The target was copper amine oxidase, with this sequence: MKRLQLLAATVGLMSASAMAASGVVYKSPSCGCCDDWVEHMAQAGFELEVKPHDDMASIKQEMGVPAEMQSCHTARINGYVIEGHVPAKEVKKLLATNTGLEGLAVAGMPIGSPGMEYGDRHQPYTVMAFDDAGNTQAFQHYPKP

The starting design was a 72-residue minibinder: GKYNWSEEDAKKFFDEHGEELIEELLESGSPNLSEELKNHPKVKEFFKKYPNASIEDKYQFYYLLFKYHAER

Structure prediction before any mutation:
Amino acid sequence: MKRLQLLAATVGLMSASAMAASGVVYKSPSCGCCDDWVEHMAQAGFELEVKPHDDMASIKQEMGVPAEMQSCHTARINGYVIEGHVPAKEVKKLLATNTGLEGLAVAGMPIGSPGMEYGDRHQPYTVMAFDDAGNTQAFQHYPKP
Amino acid sequence: GKYNWSEEDAKKFFDEHGEELIEELLESGSPNLSEELKNHPKVKEFFKKYPNASIEDKYQFYYLLFKYHAER
Repeated sequence: MKRLQLLAATVGLMSASAMAASGVVYKSPSCGCCDDWVEHMAQAGFELEVKPHDDMASIKQEMGVPAEMQSCHTARINGYVIEGHVPAKEVKKLLATNTGLEGLAVAGMPIGSPGMEYGDRHQPYTVMAFDDAGNTQAFQHYPKP
Repeated sequence: GKYNWSEEDAKKFFDEHGEELIEELLESGSPNLSEELKNHPKVKEFFKKYPNASIEDKYQFYYLLFKYHAER
């Protein structure tokens, strides 16, 4: 059987993943924790353009962020909406699963979430998923069990 | 100023209340900092002087309170 064709087939899969992780972050002009989150994402390999915006409420409404899930900043990454201090690992998981979700959110500013680090101290929080109808569900609890 | 609230007033608030508030939040284990501070009587009293502060202005205040004590 064609052992040469099997080797050739595996090479193509590795190249596609490296090109997938880019987007835009909307934030108020003076949001410091937003900048810390952007740095966290950059360290994980995301290429994000920061766009300061004076009317964050309209951005969140246009992107379908549920009212109870809102935070300081709102991003669009490879077509998904990412609200607040979502860990890069969960964004990567969303992108890899292609689940039909609209996005992920971490409400508010939990101590210990990316961009809100305080030594080893942290508050519990949940990364929530949402769809285009505004339905929500838990995606990942932090700290992880 | 640099913010939509007085830095002098904020520093006084951080000095008088910040350590206690941050430690309470950390020891409670839940809920997150922004939700606790949004509803806290002392924080609400502070923002009576700034009735036009947006939610983003308040998030910046909460973040600065956090950083003020994280670096001490």

Nothing was measured in a laboratory; every structure and every effect described here came from a computed prediction.

The first trial changed the binder's tyrosine 63 to arginine. From helix 4, the tyrosine had rested against target Gly32, Cys33 and Met109 and hydrogen-bonded to Asp36. Predicted binding was greatly reduced, and the starting design remained the template. The variant could not be placed reliably. Arginine could in principle pair with Asp36, but probably could not replace the ring's packing.

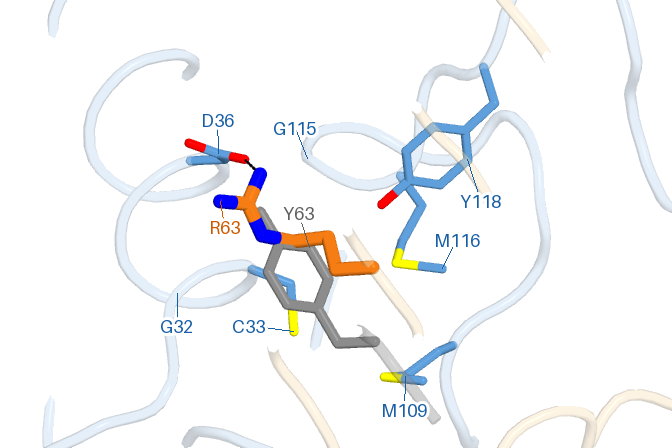
Tyrosine 63 (gray) to arginine (orange), with target residues including Gly32, Cys33, Asp36 and Met109 in blue. In every panel, a dashed line is a polar contact in that particular model; the text goes by what most predictions agree on, which may be fewer bonds.

In helix 1, the second trial changed leucine 26 to glutamine, replacing a side chain that touched target Ile111, Tyr118 and Arg121. The variant was a poorer predicted binder. Its position on the target was uncertain, though an amide plausibly suited this partly nonpolar patch less well.

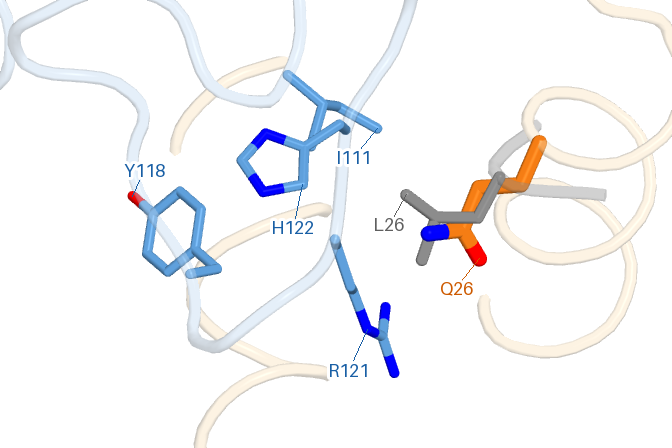
Leucine 26 to glutamine, beside target Ile111, Tyr118 and Arg121.

Next came glutamate 56 to glutamine, where helix 4 met target Ser28 and Met56. Predicted binding was improved, and this design became the template. Glutamine touched the same residues, so the contacts did not explain the gain; a neutral side chain may have been easier to bury.

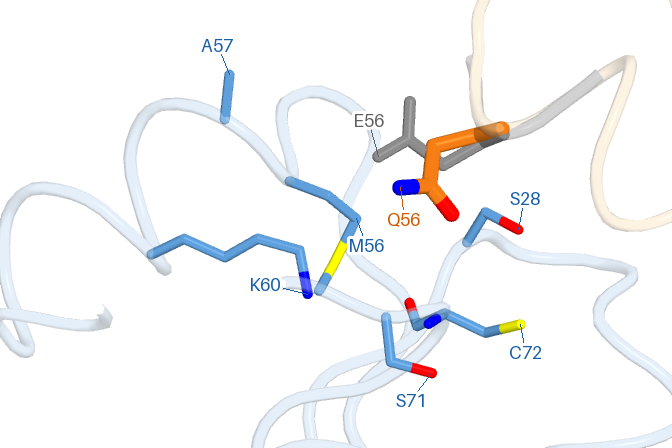
Glutamate 56 to glutamine, near target Ser28 and Met56.

The fourth trial changed tyrosine 63 to lysine. In the new template, the ring lay on target Gly32 and Cys33, with its hydroxyl bonded to Asp36. The calculation strongly disfavored the replacement and gave no dependable arrangement of the complex. As with arginine, a flexible cation seemed a poor substitute for a flat ring.

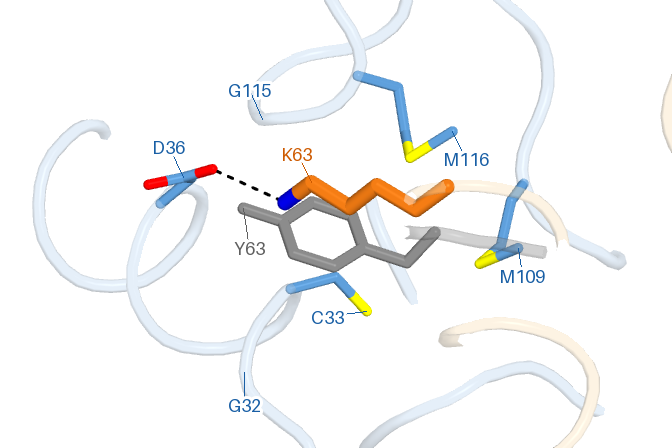
Tyrosine 63 to lysine, with target Gly32, Cys33 and Asp36.

Isoleucine 22 to asparagine followed, at a helix 1 position that leaned on target Tyr118. This design was predicted to bind much more weakly. Its contacts could not be established, but a small polar residue would probably remove hydrophobic support from the interface or the binder's own fold.

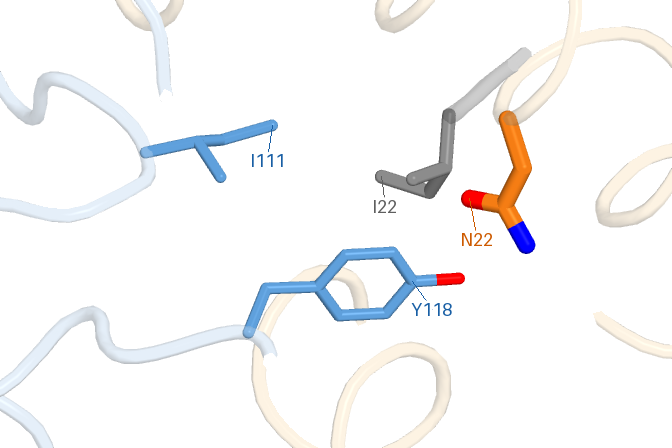
Isoleucine 22 to asparagine, overlaid on the earlier design's pose beside target Ile111 and Tyr118.

The sixth trial changed glutamine 56 to isoleucine, at the contact with target Ser28 and Met56. Predicted binding was far weaker, and no reliable complex emerged. Although a neighboring methionine might seem to invite a hydrophobic residue, isoleucine branches close to the backbone and may have fitted badly.

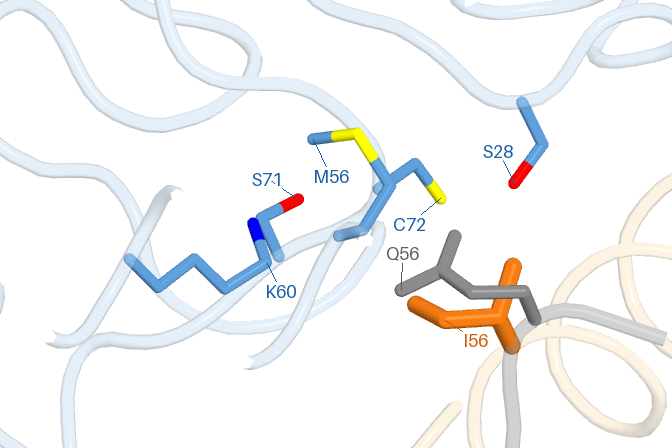
Glutamine 56 to isoleucine, near target Ser28, Met56 and Ser71.

Glutamine 60 to tyrosine replaced a helix 4 residue that hydrogen-bonded to the backbone of target Ser30 and Gly32. Predicted binding was essentially unchanged, and the template was kept. The ring lay against target Cys31 and Gly32, and binder Asp57 gained a hydrogen bond to target Ser30, while helix 2 lost contacts with target Gln123 and Met109. Gains and losses apparently balanced.

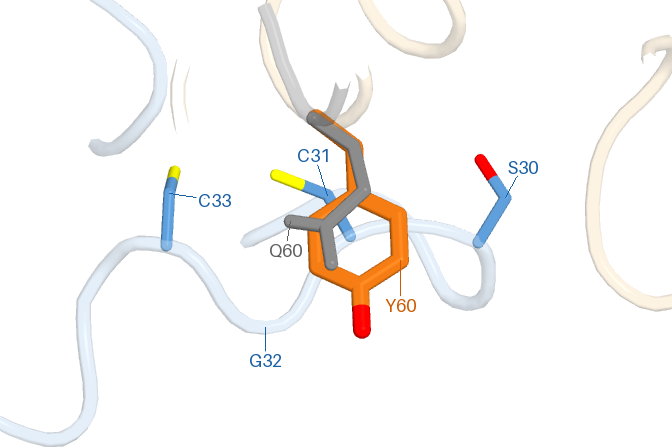
Glutamine 60 to tyrosine, along the target loop from Ser30 to Cys33.

The eighth trial, tyrosine 62 to phenylalanine, removed the hydroxyl from a helix 4 ring touching target Met109. Predicted binding was reduced. The ring still met Met109, but contacts shifted elsewhere: binder Tyr3 and Ile22 lost their packing, while binder Gln56 and His69 gained hydrogen bonds. The hydroxyl may have helped seat the binder, although the local contacts did not show how.

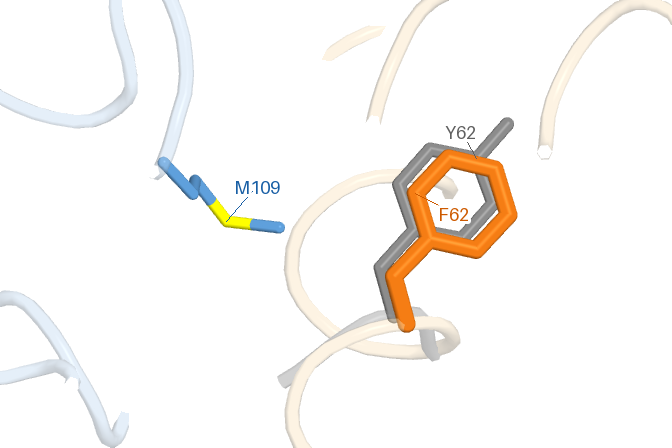
Tyrosine 62 to phenylalanine, next to target Met109.

The ninth trial combined leucine 26 to aspartate with alanine 70 to lysine. The leucine had touched target Ile111, Tyr118 and Arg121, and the alanine, in helix 4, Tyr118. The pair was disfavored by the calculation. Asp26 formed a salt bridge with target Arg121, and Lys70 kept the Tyr118 contact while bonding to the backbone of target Glu117. These polar links may not have repaid the lost leucine packing, though neither replacement was tested alone.

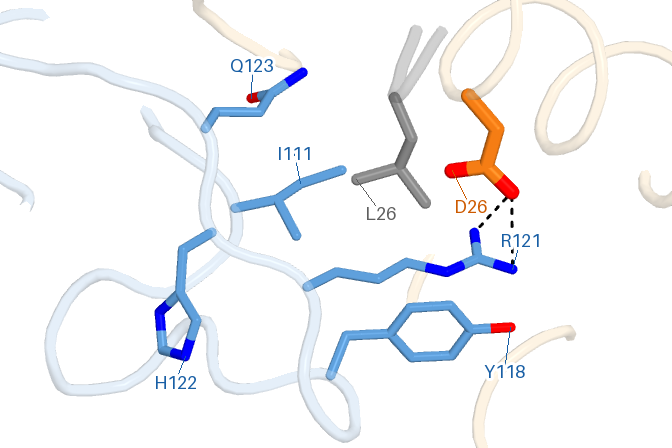
Leucine 26 to aspartate, among target Ile111, Tyr118 and Arg121.

Leucine 33 to glycine was then paired with phenylalanine 66 to tyrosine. The leucine, in helix 2, had touched target Met109 and Ile111 and bonded through its backbone to Gln123; the phenylalanine, in helix 4, had met target Ile111, Met116, Glu117 and Tyr118. The design was predicted to bind more tightly and became the template. Gly33 only grazed Gln123, but binder Leu25 now engaged Ile111 and Gln123, and Tyr66 hydrogen-bonded to the Glu117 backbone. The repacking, the new bond or both could have been responsible.

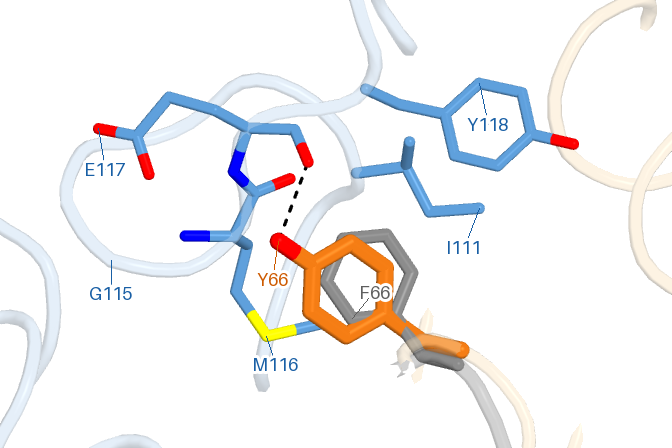
Phenylalanine 66 to tyrosine, with target Met116, Glu117 and Tyr118.

The eleventh trial changed tyrosine 66 to valine, removing the ring that lay along target Met116 to Tyr118 and bonded to Glu117. Predicted binding stayed about the same, and the template retained tyrosine. Valine touched target Ile111, Met116 and Tyr118, and binder Tyr63 also reached Met116. This suggested that nonpolar packing could stand in for the ring and its hydrogen bond.

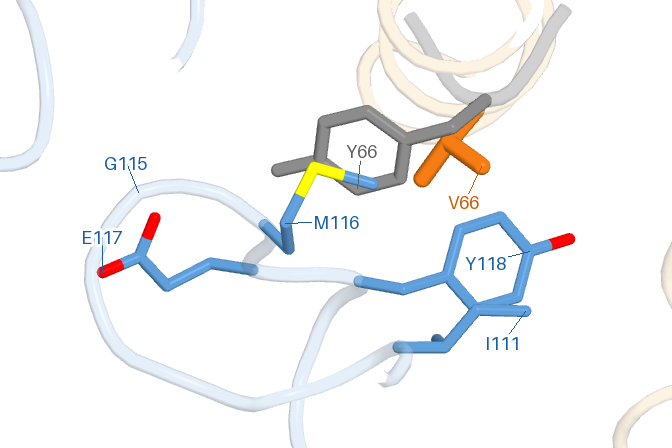
Tyrosine 66 to valine, beside target Ile111, Met116 and Tyr118.

Leucine 26 to tyrosine enlarged a side chain now nestled among target Ile111, Tyr118, Arg121 and His122. The result was a much poorer predicted binder. Tyrosine kept only the Arg121 contact, and binder Ile22 and Leu25 both came away from Ile111. The ring was probably too bulky, disturbing its neighbors in helix 1.

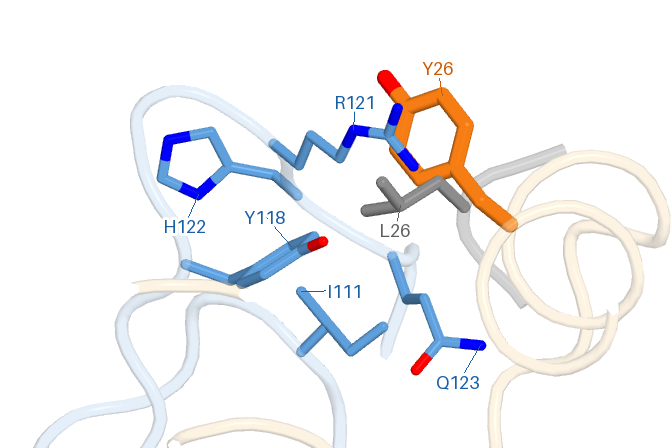
Leucine 26 to tyrosine, with target Ile111, Tyr118, Arg121 and His122.

The thirteenth trial changed leucine 26 to valine, in that same niche, and proline 31 to methionine, in a loop touching target Tyr125. Predicted binding was weaker. Met31 spread across target Pro124, Tyr125 and Thr126, whereas Val26 reached only target Arg121. Valine was plausibly too short, although losing the rigid proline may also have mattered.

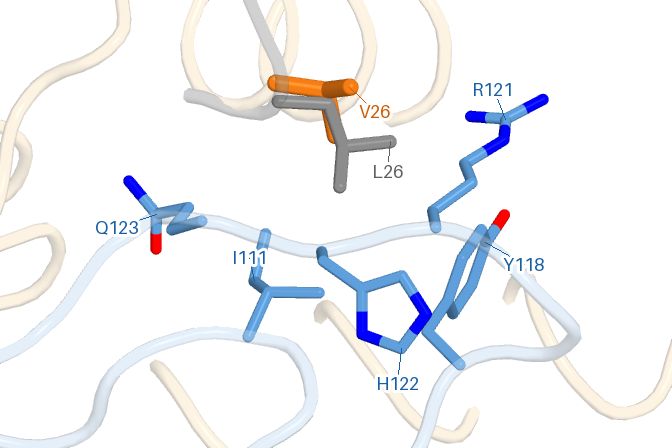
Leucine 26 to valine, near target Ile111, Tyr118 and Arg121.

Histidine 69 to aspartate altered a helix 4 residue that just brushed target Tyr118. The calculation disfavored it. Asp69 made a salt bridge with target Arg121, but among other shifts, binder Ile22 left target Tyr118 and binder Leu25 left target Ile111. The ion pair may have come at the expense of helix 1 packing.

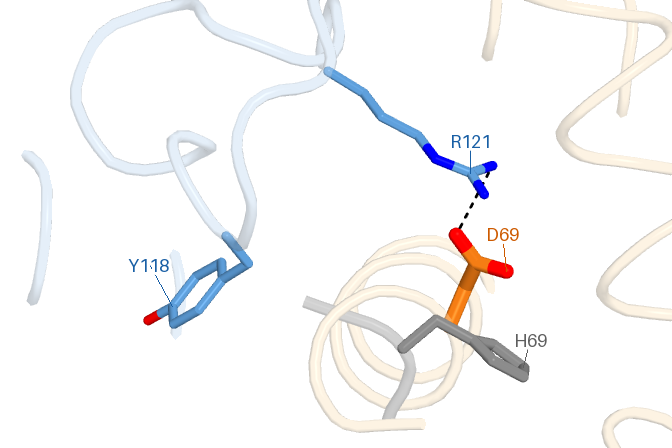
Histidine 69 to aspartate, with target Tyr118 and Arg121.

The fifteenth trial joined lysine 2 to arginine with glutamine 56 to threonine. The lysine, in the opening loop, had scarcely reached target Ser30, while the glutamine lay against target Met56. Predicted binding was sharply reduced, leaving no trustworthy placement. Threonine branches like isoleucine, which pointed to position 56, but an effect of the arginine could not be excluded.

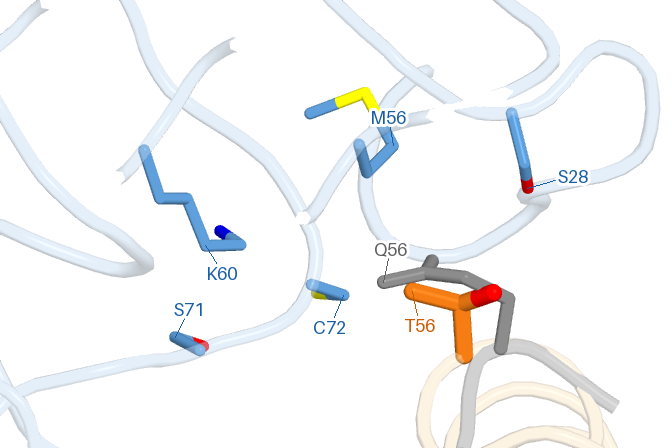
Glutamine 56 to threonine, near target Ser28 and Met56.

The binder's serine 30 to lysine and serine 34 to phenylalanine were tried together. The first serine, in a loop, had skimmed target Gln123 and Pro124; the second, in helix 2, had rested on target Gly108. Predicted binding was stronger, and both replacements entered the template. Neither new side chain made much contact, but binder Tyr62 gained a hydrogen bond to the target's Met109 backbone, and binder Asn32 and Gln60 settled against target Ala107 and Cys31, respectively. The benefit was probably indirect and could not be assigned to either replacement.

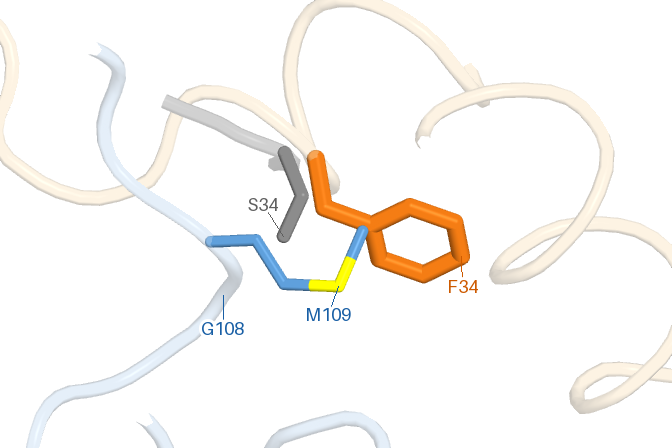
Serine 34 to phenylalanine, beside target Gly108 and Met109.

The seventeenth trial changed histidine 69 to glutamate, where contact with target Tyr118 was still marginal. Predicted binding was improved, and the replacement was kept. Glu69 hydrogen-bonded through its backbone to Tyr118, which left the side chain's role unclear. Given the result with aspartate on an earlier template, charge alone was an unlikely cause; glutamate's greater length and stronger preference for helices may have helped.

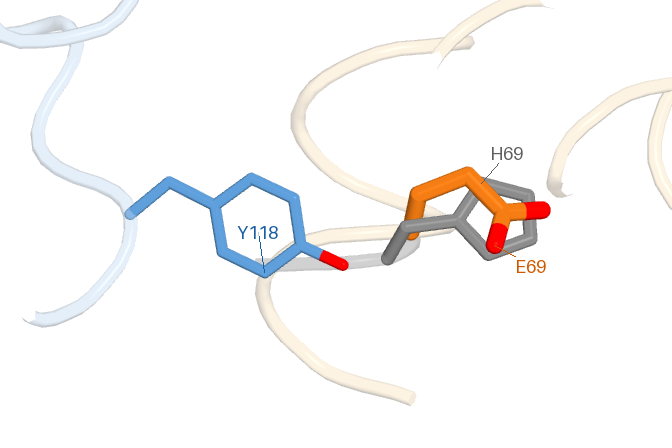
Histidine 69 to glutamate, next to target Tyr118.

This design was the best overall and was predicted to bind far more tightly than the start, with a confidently modelled interface. It carried glutamate 56 to glutamine, leucine 33 to glycine, phenylalanine 66 to tyrosine, serine 30 to lysine, serine 34 to phenylalanine and histidine 69 to glutamate.

Its sequence was: GKYNWSEEDAKKFFDEHGEELIEELLESGKPNGFEELKNHPKVKEFFKKYPNASIQDKYQFYYLLYKYEAER

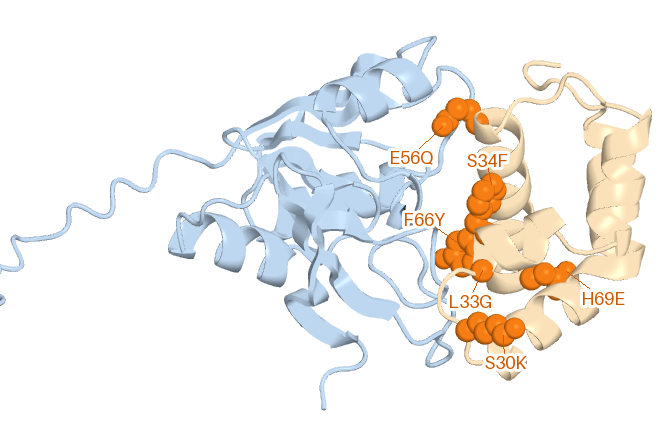
The final complex, with the target pale blue, the binder pale orange and side chains that differ from the start as orange spheres.

The predictions favored an interface carried by binder helices 1 and 4. In helix 1, they preferred Ile22 and Leu26 against target Ile111 and Tyr118; every design with a polar, shorter or bulkier residue at position 26 was disfavored. In helix 4, they preferred Tyr63 over target Gly32 and Cys33, Tyr62 with its hydroxyl at target Met109, and neutral Gln56 beside target Met56. Binder Tyr59 also lay against target Ser71, Cys72 and Met109 but was never varied.

Other binder positions were more permissive: 60 accepted glutamine or tyrosine, and 66 tyrosine or valine. Glutamate was favored at 69, while Gly33, Lys30 and Phe34 were favored only as parts of pairs. The calculations argued against cations at 63, a small polar residue at 22, branching near the backbone at 56, and salt bridges to target Arg121 gained at the cost of hydrophobic packing.